Researcher: The target is a nucleotidyltransferase domain-containing protein from Eubacteriales.

Target sequence: MLNQDKHIYEVENIKKQIIRRYKPHKIILFGSLAKGVIKKNSDIDICIVKDTEDKRSLISDIYINIDSTCPFDVIVYTLKEWEDNIKDNTSFAYNIFEEGKLLYGRYC

Starting minibinder: MDIEKEMKRLLDLAETDPDEMQREGLEVVRQVKDSESMLSTAADALIERMKKVSGPQKQAMKAVLKLAMEHAAEVQASNQ

Here is the predicted structure of the unmutated complex.
């Protein structure tokens, strides 16, 4: 199995699990995989847009309950945070918005 | 207890013996079960490493993280 095929499969696998369990507003792939830079040890970087009153609990729940054969990283924004931050070209969310790949949901 | 030092030791142990790391990690989390700050420190350390690993290491860390979060919820409930 090529490293590219493994990561593509695992991104889809993570996406499906996140949708089923959390029903987020958006899921965005970012980082090296979104830019097409794929190595054997590349991380899967996932941004989730979902309202929550407790980001730590949501992030912990994700790491406990989402299965993957590859390491992955998750960042969470609420809808308001996402909308506010993507207007600021110095924010990390702006970088995700500009360079990421939308896996689920709508940009607007 | 120096929770930061203990978590570093456990995370290093996971590289060579995930089953032992799980066993010792669960015991550490039980010992600090009433301290929200120590539970939070343990959870953060586990999550940070879990971003970089998979397989048996990650499974052991999931088990320890799950108990840490259960105890954190219990502390929060007893304070309300």
């Amino acid at each position: 199995m090529l490293n590219q095929d493994k990561h593509i499969y695992e991104v889809e696998n993570i996406k499906k699990q996140i949708i089923r369990r959390y029903k987020p507003h958006k899921i965005i792939l970012f980082g090296s995989l979104a830019k097409g830079v794929i190595k054997k040890n590349s991380d899967i970087d996932i941004c989730i847009v979902k309202d929550t009153e407790d980001k730590r609990s949501l992030i912990s729940d994700i790491y406990i309950n989402i299965d993957s054969t590859c390491p992955f990283d998750v960042i969470v924004y609420t809808l308001k945070e996402w909308e506010d931050n993507i207007k600021d070209n110095t924010s990390f969310a702006y970088n995700i918005f500009e360079e990421g790949k939308l896996l689920y949901g709508r940009y607007c | 207890m120096d929770i930061e030092k203990e978590m570093k030791r456990l995370l290093d142990l996971a590289e060579t013996d995930p089953d032992e790391m799980q066993r010792e990690g669960l015991e550490v989390v039980r010992q600090v079960k009433d301290s929200e700050s120590m539970l939070s420190t343990a959870a953060d350390a586990l999550i940070e490493r879990m971003k970089k690993v998979s397989g048996p290491q990650k499974q052991a860390m999931k088990a320890v993280l799950k108990l840490a979060m259960e105890h954190a919820a219990e502390v929060q409930a007893s304070n309300q």

Modeller: Every structure here is predicted, and every binding effect is a computational judgement of the interface, not a measurement.

Researcher: What does K to R at binder position 51 do?

Modeller: Predicted affinity is lower than for the start. K51, in helix 3, lies against the target's Y63 and forms a salt bridge with its D73. Arginine keeps the charge, so its broader tip may fit poorly, though this variant has no reliable pose to show it.

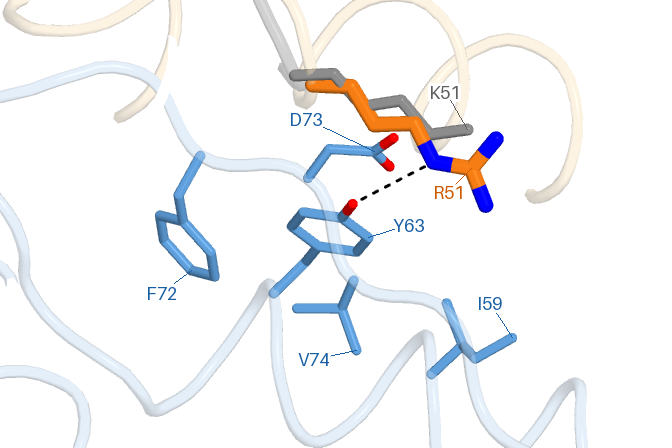
K to R at position 51, with the old side chain gray, the new one orange, and target residues, including Y63 and D73, blue. In every panel, a dashed line is a polar contact in that particular model; the description keeps to bonds found in a majority of the models.

Researcher: And S to D at position 40, S to Y at 54 and K to M at 62?

Modeller: Much lower predicted affinity. In the start, S40 in helix 3 hydrogen-bonds to target R56, loop residue S54 touches target C70 and P71, and K62 in helix 4 meets target I64 and pairs with D67. Methionine cannot keep that salt bridge, but the variant's placement is uncertain and no single mutation can be blamed.

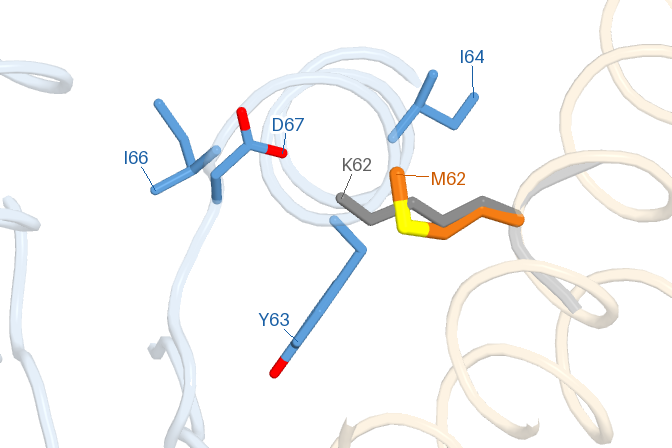
K to M at position 62, overlaid on the earlier pose near target I64 and D67.

Researcher: What about D to Y at position 44?

Modeller: It lowers predicted affinity. D44, in helix 3, forms a salt bridge with target R56. The tyrosine cannot be placed with confidence, but losing the negative charge is a likely cost.

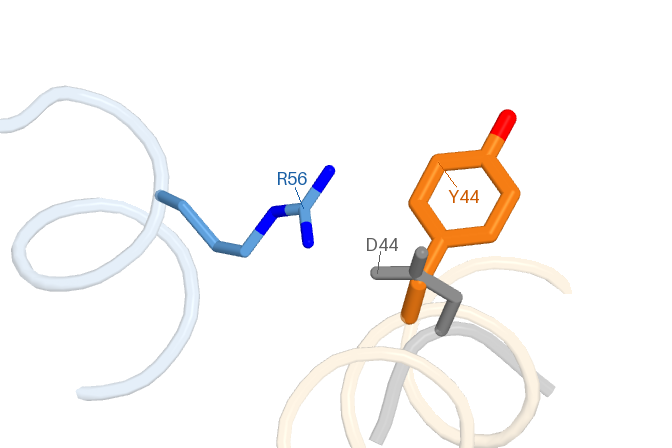
D to Y at position 44, beside target R56.

Researcher: How do I to V at position 47, S to T at 54 and L to W at 65 fare?

Modeller: Predicted affinity falls sharply, so the start remains the current lead. I47 in helix 3 rests on target I59, S60 and Y63, S54 on target C70 and P71, and L65 in helix 4 on target I64. Tryptophan might crowd the target helix, though no dependable pose supports that guess.

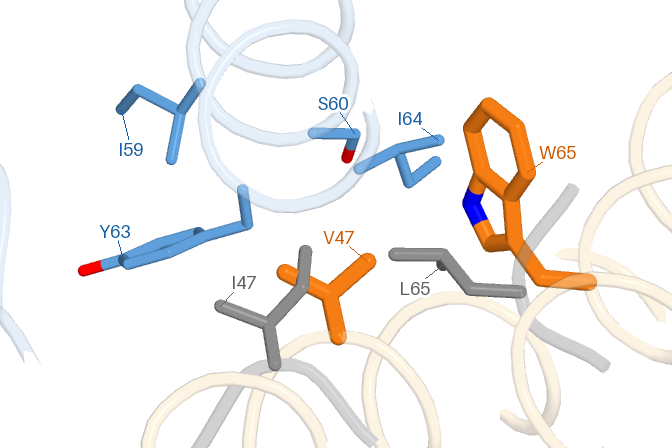
I to V at position 47 and L to W at 65, with target I59, S60, Y63 and I64.

Researcher: What happens with S to V at position 54?

Modeller: Predicted affinity is much higher, and this becomes the current lead. Valine keeps serine's contacts with target C70 and P71 and also reaches T69. A small, branched, nonpolar side chain probably fits this target loop better than a hydroxyl does.

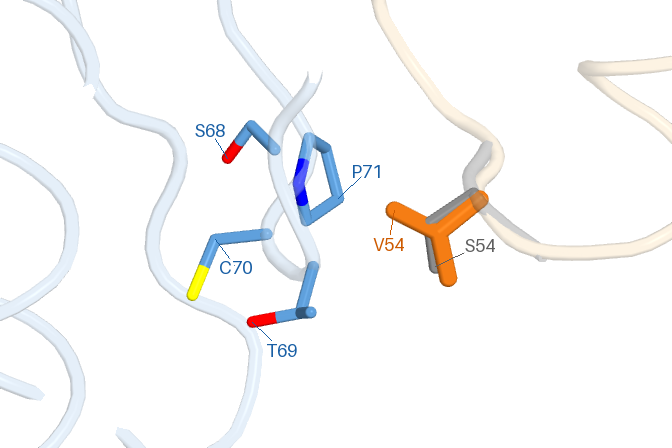
S to V at position 54, beside target T69, C70 and P71.

Researcher: And K to N at position 62?

Modeller: That gives far lower predicted affinity than the current lead. K62 lies along target I64 and pairs its charge with D67. Asparagine is short and neutral, so it presumably serves neither role well, although its modelled placement is unreliable.

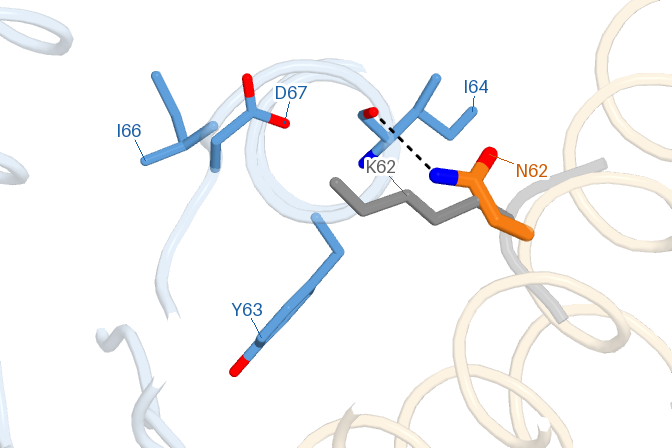
K to N at position 62, near target I64 and D67.

Researcher: What of I to T at position 47, K to A at 51 and L to Y at 65?

Modeller: Predicted affinity drops steeply, with no clear binding arrangement. In the current lead, I47 and K51 both touch target Y63, and L65 touches target I64. Threonine adds polarity, tyrosine adds bulk, and alanine cannot pair with target D73. Any of these could contribute.

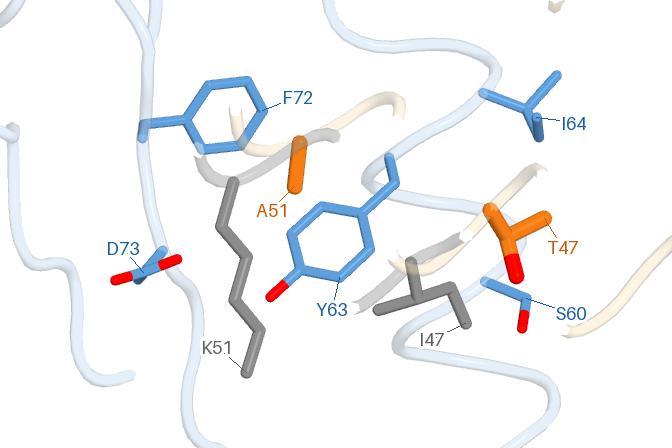
K to A at position 51 and I to T at 47, with target S60, Y63 and D73.

Researcher: How about S to Q at position 40, K to W at 58 and L to K at 65?

Modeller: This variant is far lower in predicted affinity. In the current lead, S40 only grazes target R56, as K58 in helix 4 does target F72. Putting a charge where L65 meets the target's nonpolar I64 is a plausible problem, but the pose is uncertain and the effects are inseparable.

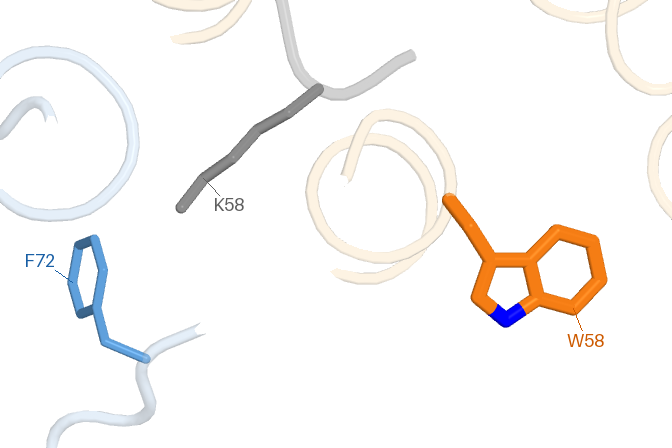
K to W at position 58, overlaid on the earlier pose near target F72.

Researcher: What does V to T at position 54 give?

Modeller: Lower predicted affinity. Threonine still touches target C70 and P71 but loses T69. It is shaped much like valine, with a hydroxyl replacing a methyl, which suggests that nonpolar character matters here.

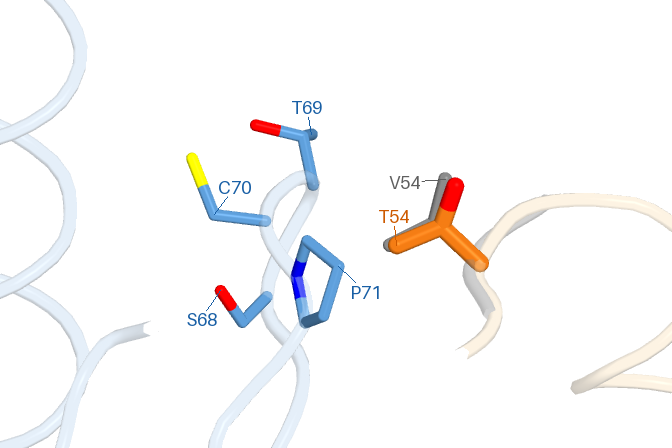
V to T at position 54, beside target T69, C70 and P71.

Researcher: What about K to R at position 51, K to Q at 52 and K to Q at 66?

Modeller: Predicted affinity is much lower. In the current lead, K51 pairs with target D73, K52 in helix 3 skims target P71, and K66 in helix 4 rests on target I64. Arginine at 51 is unfavorable alone in the start, so it probably contributes. Without a trustworthy pose, the glutamines' share is unclear.

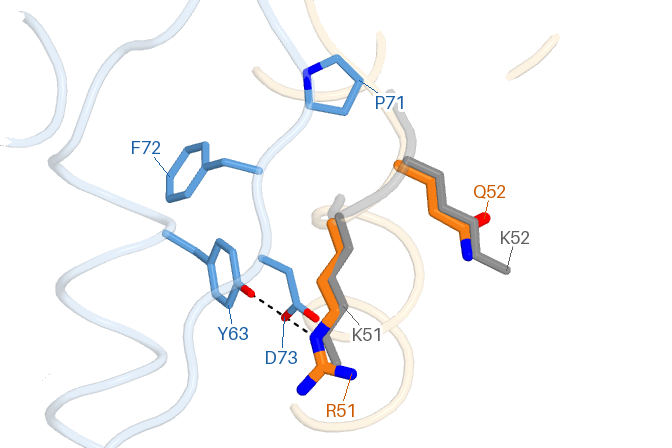
K to R at position 51 and K to Q at 52, with target Y63, P71 and D73.

Researcher: And S to E at position 40 with K to Y at 58?

Modeller: Predicted affinity is higher, and both mutations join V54 in the current lead. Where serine only brushes target R56, E40 lies against it and forms a salt bridge. Y58 trades lysine's faint contact with target F72 for packing against target Y63 and a hydrogen bond to its backbone. Either mutation could drive the gain, which comes despite K62 losing its salt bridge to target D67.

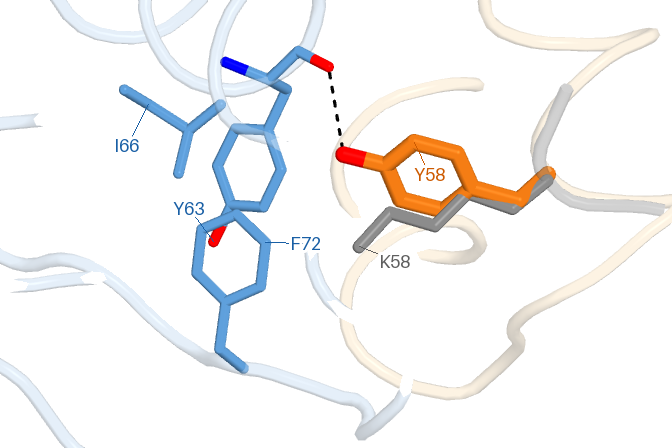
K to Y at position 58, with target Y63, I66 and F72.

Researcher: How do I to Y at position 47 and K to R at 66 compare?

Modeller: They give far lower predicted affinity. I47 sits against target I59, S60 and Y63, where a tyrosine ring may be too large. Arginine keeps the charge of K66, beside target I64, but changes its shape. The variant cannot be positioned reliably, so the cause stays open.

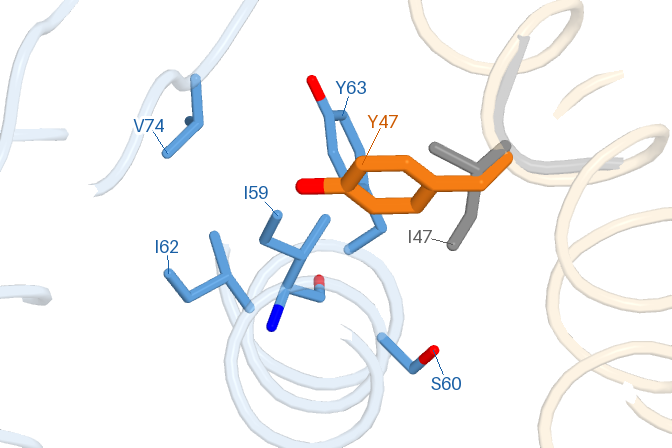
I to Y at position 47, overlaid on the earlier pose near target I59, S60 and Y63.

Researcher: What of I to V at position 47, A to L at 72 and S to R at 78?

Modeller: Predicted affinity rises, and all three enter the current lead. V47 keeps target Y63 but gives up I59 and S60. In helix 4, L72 just reaches target R56, whereas alanine has no consistent contact, and neither residue at 78 has one. Binder K66 also leaves target I64. These contacts do not explain the gain.

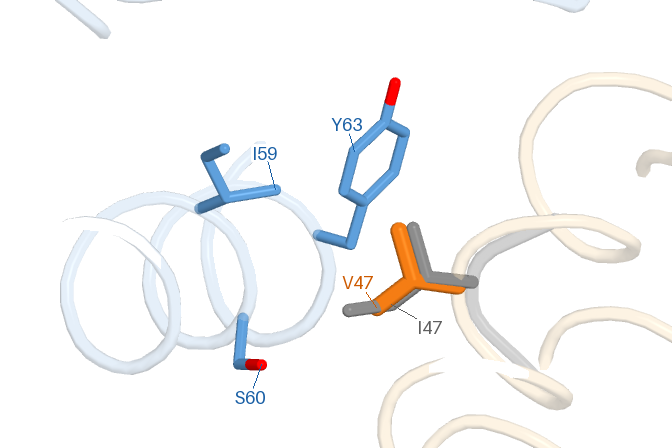
I to V at position 47, with target I59, S60 and Y63.

Researcher: And E to W at position 40 with M to F at 50?

Modeller: Much lower predicted affinity. W40 touches target R56 and S57 but cannot keep glutamate's salt bridge. F50, in helix 3, meets target Y63 as methionine does, yet binder K51 and Y58 both lose that residue. Y58 instead hydrogen-bonds to the backbone of target I66, K62 regains target D67, and binder M69 reaches target I64. These additions apparently do not offset the losses.

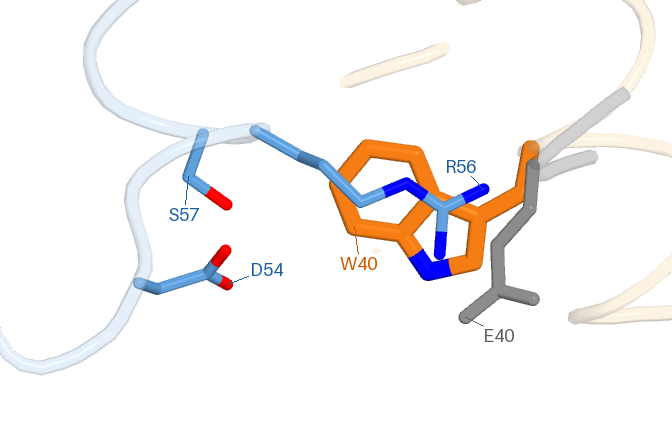
E to W at position 40, with target D54, R56 and S57.

Researcher: What happens with V to N at position 47 and K to Y at 51?

Modeller: Predicted affinity is far lower, and the pose is doubtful. V47 and K51 both lie against target Y63. Asparagine makes a nonpolar contact polar, and tyrosine cannot form the salt bridge to target D73, so either may be responsible.

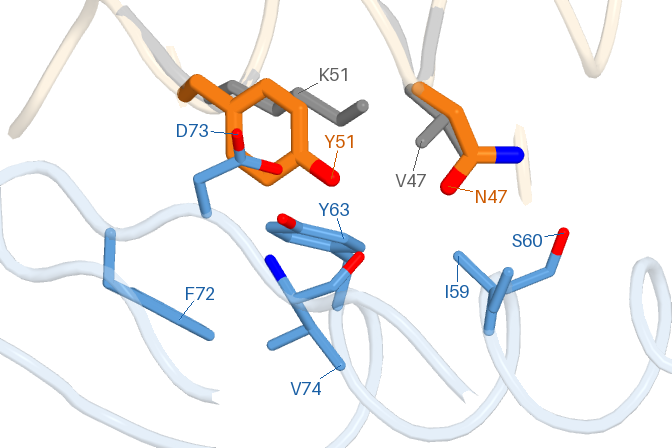
K to Y at position 51 and V to N at 47, overlaid on the earlier pose near target Y63 and D73.

Researcher: How about E to Q at position 40, K to M at 62 and L to F at 72?

Modeller: Together they lower predicted affinity greatly. Glutamine lacks the charge that pairs E40 with target R56, which L72 lightly touches too. K62 now rests on target I64 and hydrogen-bonds to its backbone, a bond methionine's side chain cannot donate. Both losses are plausible causes, but no firm pose confirms them.

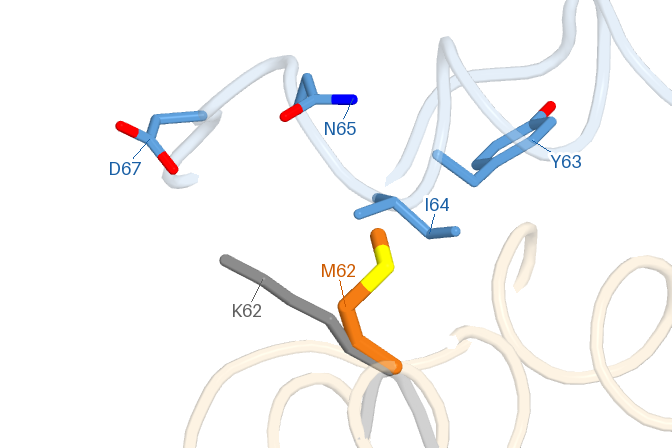
K to M at position 62, overlaid on the earlier pose near target I64 and D67.

Researcher: Which design is best overall?

Modeller: The one carrying E40, V47, V54, Y58, L72 and R78. Its predicted affinity is much higher than the start's, and its interface is modelled with confidence.

Final sequence: MDIEKEMKRLLDLAETDPDEMQREGLEVVRQVKDSESMLETAADALVERMKKVVGPQYQAMKAVLKLAMEHLAEVQARNQ

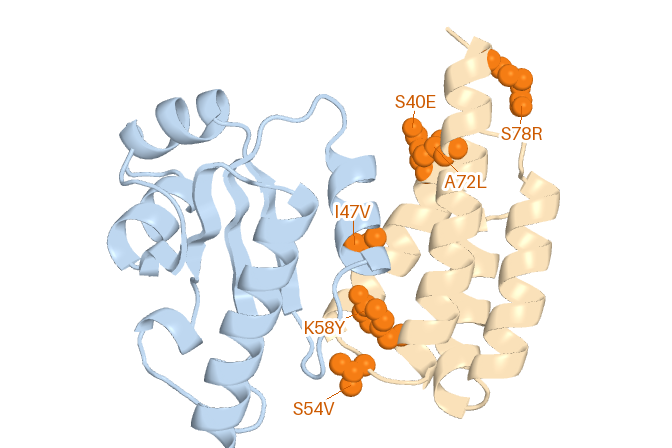
The final complex, with the target pale blue, the binder pale orange and side chains that differ from the start as orange spheres.

Researcher: What does this target want from a binder?

Modeller: The predictions favor acidic side chains at binder positions 40 and 44, both paired with target R56. Around target Y63 they favor a compact nonpolar residue at 47, methionine at 50, tyrosine at 58 and lysine at 51, which also pairs with target D73. Valine at 54, against target C70 and P71, is the clearest single gain. In helix 4, K62 and L65 cover target I64, while M69 meets target S57 and S60.

Single mutations argue against tyrosine at 44, arginine at 51, a small hydroxyl side chain at 54 and asparagine at 62. Polar or aromatic residues at 47, and aromatic or positively charged ones at 65, also look unfavorable, though that evidence comes only from combined mutations.